Student: The target is a DUF3501 family protein from Pseudomonadota: MSKLSRDDLYSLEKYSELRPGFRAEVMQHKKNRVLQVGPNVTLHFEDRKTMQYQIQEMLRAEKIFDAAGIQDELDAYNPLIPDGTNWKATMMVEFPDIDERKVALGRLIGVEDKTYVQVEGFDKVYPIADEDLERDTEDKTSSVHFLRFELTAEMIAAVKKGANIAVGVEHEHYAHRVDAVAPAMRDSLAADLAAAS

The starting nanobody, numbered sequentially, is: QVQLQESGGGLVQAGGSLRLSCAASGRTEDLQLMGWFRQAPGKEREFVTAIILEYGAENYADSVKGRFTISRDNAKNTAYLQMNSLKPEDTAVYYCAGTASPLFFKESRFRYWGQGTQVTVSS

The two are predicted to dock like this:
């Protein structure tokens, strides 16, 4: 739940040493964080580990070792880390065929707003989408969206007690549902949540 | 480090088409996102389009939607910009750009830049 600071990051030298093991650990972790909802929508449920990996890879690839540069990366990725009362996901809309993609993206305007999670026994939760982006036009054909699903205290309690989680998209032109995420994914998502204080 | 080389610019009549290519070399496995920016004479450089290389997810500036299409060929480490229904206002130097950051399309996130290729659209 807590945001990352510079003290949480490996130095470039240390990261170079640790990277093969850390990357393998992250790839295993992501198996329980990535969900396909129908043939063209994938949700990447982000957390502290996935964001630390993204930051460390960016610092390595771009050879960023100065304090200001590192802070810029932290500031960009920290907003994607769940707060304890929510799930945060990067939504990817993908069509391999370029001709199909052109038509489909135009038909799927607003699909990010029609994506939901549903805790067993509760109503669907729709996201706050792209909250930090200045995308105020109706022609939002972007294939990448940042979603935040806010849960009630009762929903959090149910998930902590083992409730199933459904995920779906309910758009006029794209309707798909995963009735219950796999148990390992359910447990991984439950770990994002903290009891209400 | 990644090097980017554009090709395919030139002169074309309004209503015509042109295809730009951007070949990436060097440490291309670090490259997560490729895109195109353009700068017309006397104007600021502006975003045109970008694609996330792993997932194929795309973004377009409003001014080019429906006319321009970005694509990639992973085997060749190359991105393409297909420009159709060209207008005189599309006249600009087109820059290929890339970054190790896969999620953000903001210009300041793009670290690698080609030298640019001129596209001129005559009426």

None of these binders has been made or tested, so all structures and outcomes are predictions.

The binder's S101, in CDR3, packs against target M58 and hydrogen-bonds to Y77. Suppose S101G were present. Would predicted binding be poorer?

Tutor: No, about as good as before. Glycine only grazes those residues, so the serine's hydrogen bond seems dispensable. We keep the starting sequence.

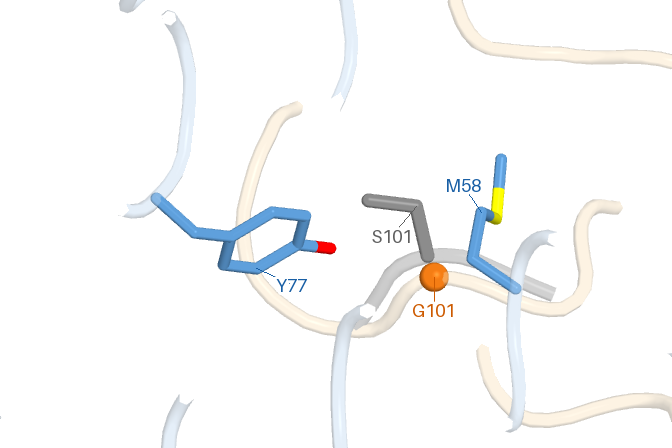
S101G beside target M58 and Y77, with the old side chain gray, the new residue orange and target residues blue. These views use one predicted model apiece and draw its polar contacts as dashes; the discussion ignores those that don't recur across predictions.

Student: Binder Y55, in CDR2, rests on target H44 and M92, while T99, in CDR3, brushes M58. Would the Y55I+T99M variant be preferred over the parent sequence?

Tutor: No, the parent is predicted to bind far better. The variant has no reliable docked structure. Losing the aromatic ring or crowding position 99 could be responsible, but this pair cannot separate them.

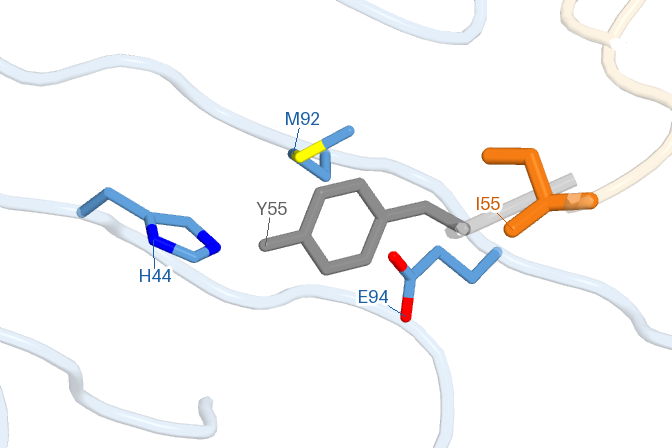
Y55I with target H44, M92 and E94.

Student: Back at S101, beside target M58 and Y77, the nearby binder residue F104 lies against target A76, Y77 and F146. Does the nanobody bind better with S101P+F104L?

Tutor: No, far worse in the prediction, with no trustworthy binding arrangement. Proline may distort CDR3, and leucine may fill that aromatic patch poorly. Either could explain it.

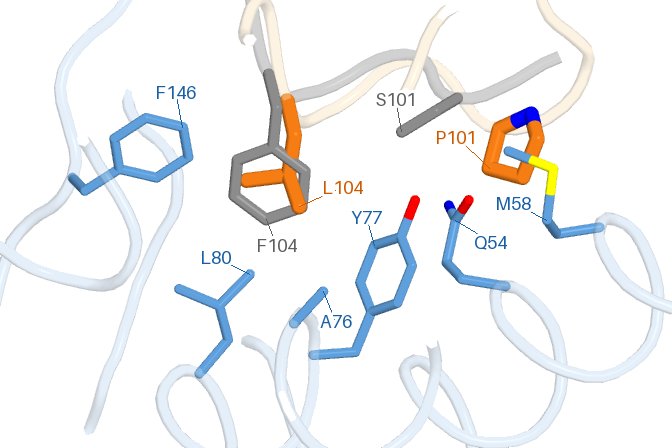
S101P+F104L with target Q54, M58, A76, Y77, L80 and F146.

Student: Binder E58, in CDR2, forms a salt bridge with target R101 and hydrogen-bonds through its backbone to S143. T99 brushes target M58. How would binding shift with E58T+T99G?

Tutor: It would probably strengthen, and this becomes the parent sequence. T58 loses the salt bridge but keeps the S143 bonds, while G99 makes no steady contact. In the framework, Y60 gains backbone pairing with target T141, and S71 meets target I98. The binder may settle better along that strand, though neither replacement can take the credit alone.

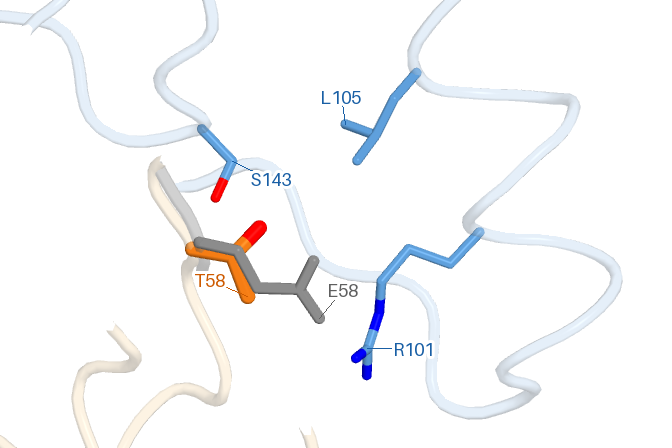
E58T with target R101, L105 and S143.

Student: In this new parent, CDR3's R109 forms salt bridges with target E73 and E134. Suppose R109L were present. Would this be a poorer binder?

Tutor: Yes, a far poorer one is predicted, and it cannot be placed on the target with confidence. Leucine offers these acidic residues no countercharge, which likely explains the loss.

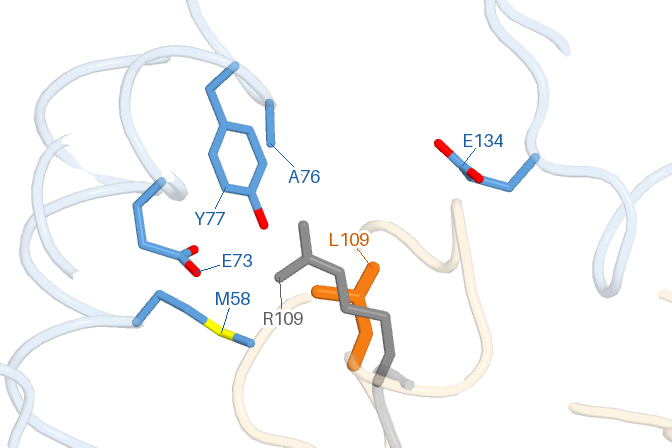
R109L with target M58, E73, A76, Y77 and E134.

Student: Binder Y55 now rests on target M92. Would Y55D be preferred over the parent?

Tutor: No, the parent is expected to bind far better, and again no dependable complex emerges. A short, charged side chain probably covers methionine poorly. With the earlier isoleucine variant, this suggests that the tyrosine matters.

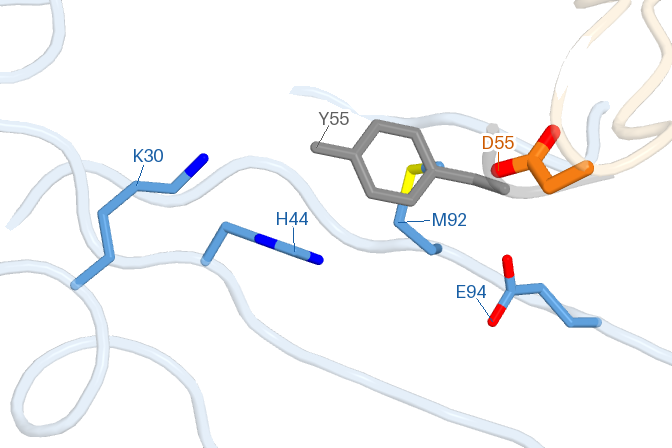
Y55D with target K30, H44, M92 and E94.

Student: CDR3's F105 packs against target V144. Does the nanobody bind better with F105M?

Tutor: No, modelled binding is about the same, so phenylalanine stays. Methionine makes only light contact with V144, but being large and nonpolar may be enough here.

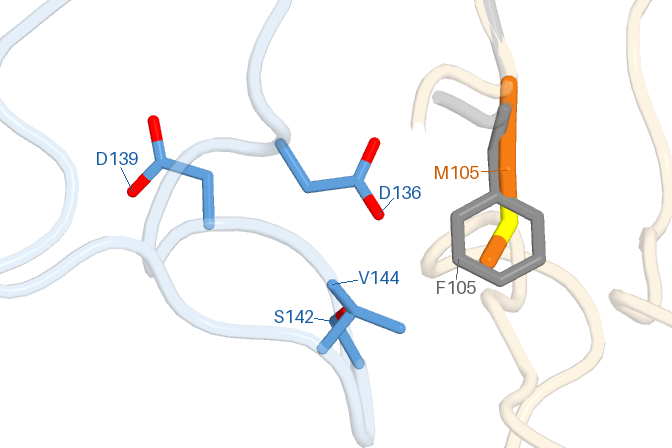
F105M with target D136, D139, S142 and V144.

Student: Binder R111, also in CDR3, lies against target E62 in a salt bridge. How would binding shift with R111Q?

Tutor: It would likely weaken. Glutamine hydrogen-bonds to E62 and touches target M58 and A61, but a neutral amide apparently cannot replace the charge pairing. Binder Y60 also loses its backbone bond to target T141.

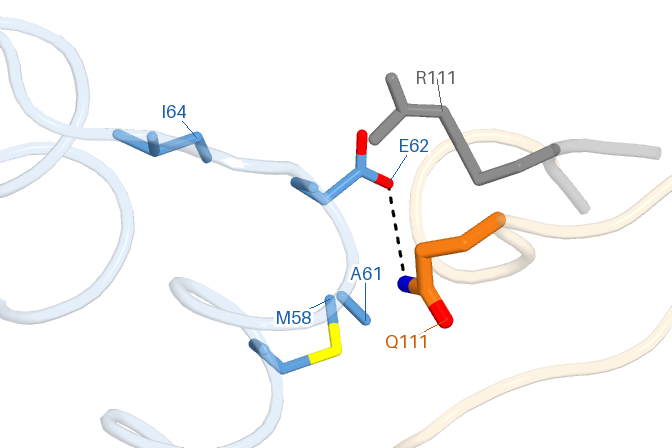
R111Q with target M58, A61, E62 and I64.

Student: Y112, at the end of CDR3, now just grazes target A61. Suppose Y112V were present. Would binding be poorer?

Tutor: No, it is predicted to be better, and we carry V112 forward. Valine has no steady contact with the target, so the contacts do not explain the gain.

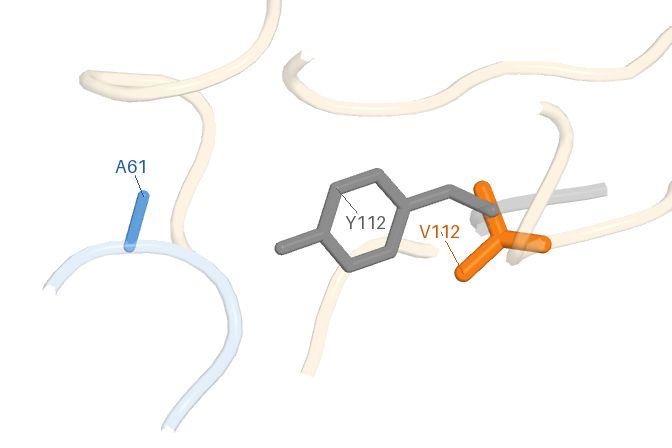
Y112V with target A61.

Student: CDR3's P102 lightly touches target Q54, M58, Y77 and M92. Would P102N be preferred over the parent?

Tutor: Yes, it binds better in the prediction and becomes the parent sequence. Asparagine only skims Q54 and M92, but its binder neighbor L103 now packs against Q54. Removing proline's backbone constraint may let the loop seat itself better.

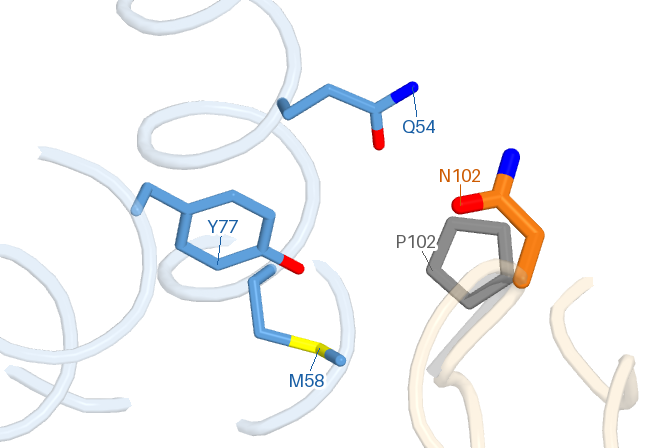
P102N with target Q54, M58 and Y77.

Student: Binder N59, in CDR2, sits against target S142. Does the nanobody bind better with N59D?

Tutor: No, computed binding is about the same, and N59 stays. Aspartate keeps the S142 contact and reaches target K140. Elsewhere, R109 regains a salt bridge with target E134, while L103 leaves Q54, so gains and losses may cancel.

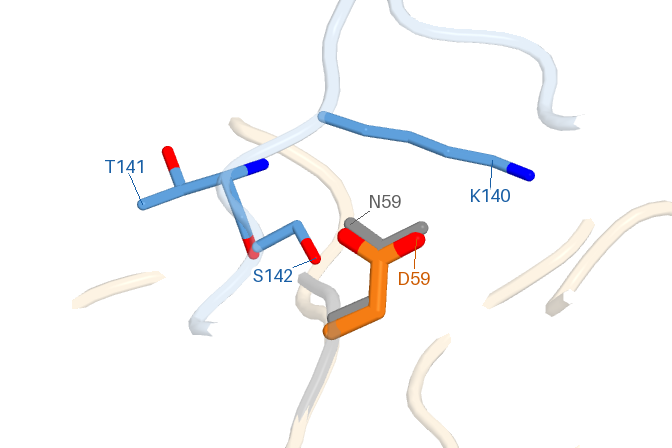
N59D with target K140, T141 and S142.

Student: Returning to binder F105, on target V144, how would binding shift with F105N?

Tutor: It would likely weaken greatly. Asparagine contacts target L133 instead, and F104 takes up contact with V144. Framework Y60 and D62 lose their hold on target L105 and K140, respectively. Since methionine is tolerated, this position seems to need nonpolar bulk more than a ring.

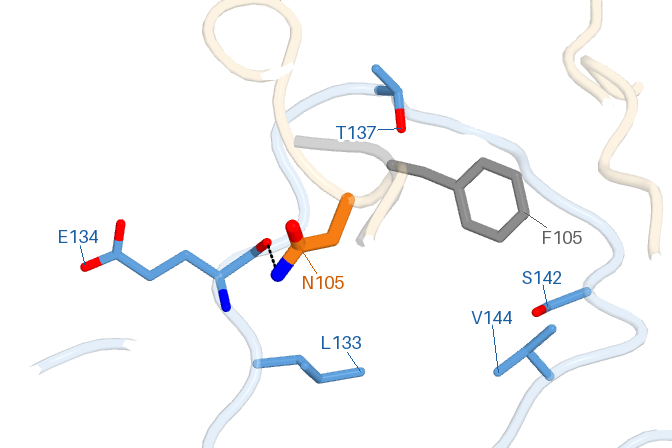
F105N with target L133, E134, T137, S142 and V144.

Student: Binder N59 rests on target S142, and S101 now only brushes M58. Suppose N59G+S101Y were present. Would this be a poorer binder?

Tutor: Yes, far poorer by prediction. Y101 packs against target Q54 and M92 and forms a backbone hydrogen bond with Q54, while G59 scarcely meets T141 and S142. Framework F47, Y60 and D62 all lose contacts. The bulky tyrosine may shift the binder, or glycine may loosen its strand; their effects are not separated.

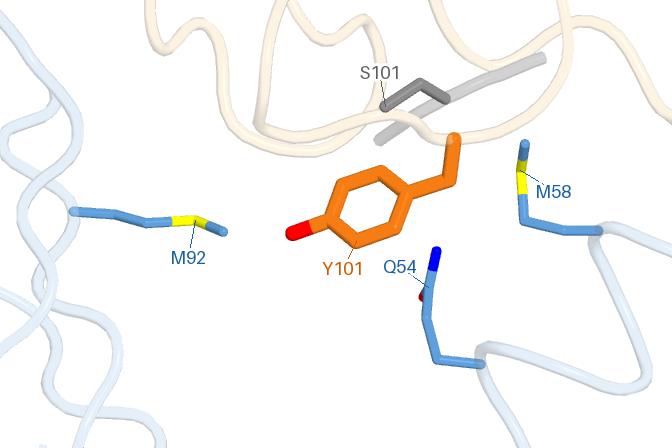
S101Y with target Q54, M58 and M92.

Student: CDR3's L103 packs against target Q54, Y77 and T90. Would L103D be preferred over the parent?

Tutor: No, neither is predicted to bind better, so leucine stays. Aspartate hydrogen-bonds to Q54 and Y77 and lies against Y77 and F146. Those polar partners may compensate for losing leucine's nonpolar packing.

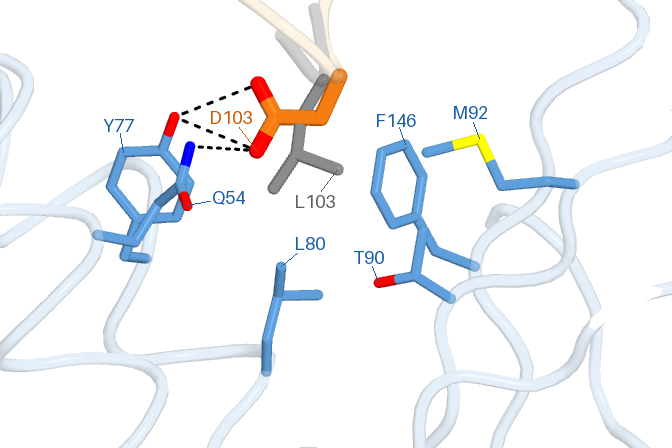
L103D with target Q54, Y77, L80, T90, M92 and F146.

Student: Binder I52, in CDR2, is in slight contact with target V144. Does the nanobody bind better with I52F?

Tutor: No, it is predicted to bind worse. Phenylalanine packs against V144, but binder D62 loses a hydrogen bond to the backbone of target K140. That bond also disappears in tolerated variants, so it is an incomplete explanation. The larger ring may simply fit less well.

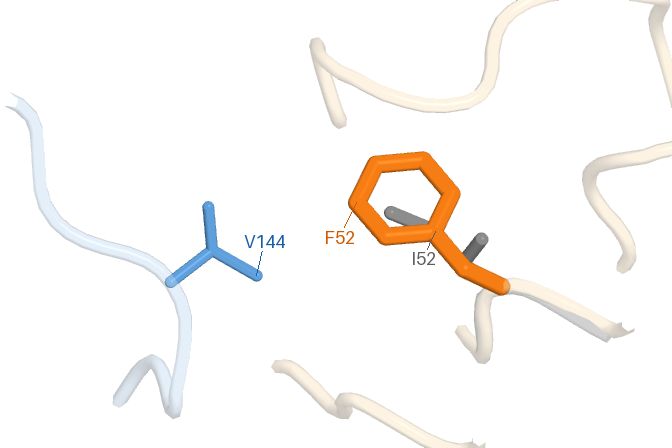
I52F with target V144.

Student: Which design is best overall?

Tutor: The one carrying E58T+T99G+P102N+Y112V. It has a confidently modelled interface and is predicted to bind far better than the start: QVQLQESGGGLVQAGGSLRLSCAASGRTEDLQLMGWFRQAPGKEREFVTAIILEYGATNYADSVKGRFTISRDNAKNTAYLQMNSLKPEDTAVYYCAGGASNLFFKESRFRVWGQGTQVTVSS

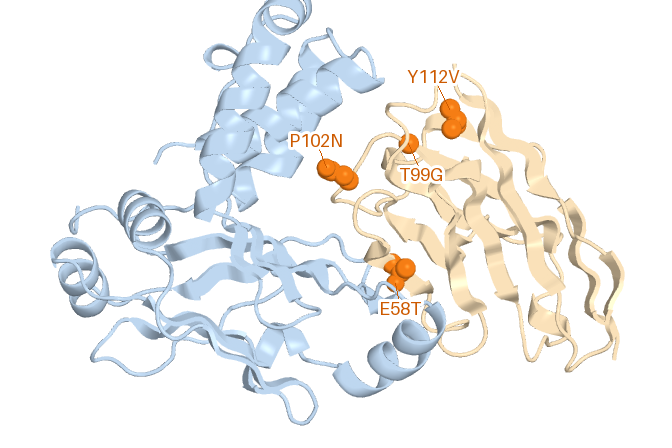
The final complex, with the target pale blue, the binder pale orange and side chains that differ from the start as orange spheres.

Student: What does this target want from a binder?

Tutor: The predictions favor positive charge facing its acidic residues: binder R109 at target E73, and R111 at E62. In the final model, binder K106 also pairs with target E134, and D30 with R60, though neither is varied.

They favor aromatic or large nonpolar side chains on the hydrophobic patches: binder Y55 on target H44 and M92, and phenylalanine or methionine at 105 near V144. Binder F104 covers target A76, Y77 and F146, although its contribution is never isolated.

Backbone hydrogen bonds also run from binder T58, Y60 and D62 to target S143, T141 and D139, respectively, and the preferred designs do without the salt bridge to target R101.

Within CDR3, the predictions favor asparagine over proline at 102 and valine over tyrosine at 112, while accepting serine or glycine at 101 and leucine or aspartate at 103. They argue against neutralizing R109 or R111, putting small polar residues at 55 or 105, and enlarging I52 to phenylalanine.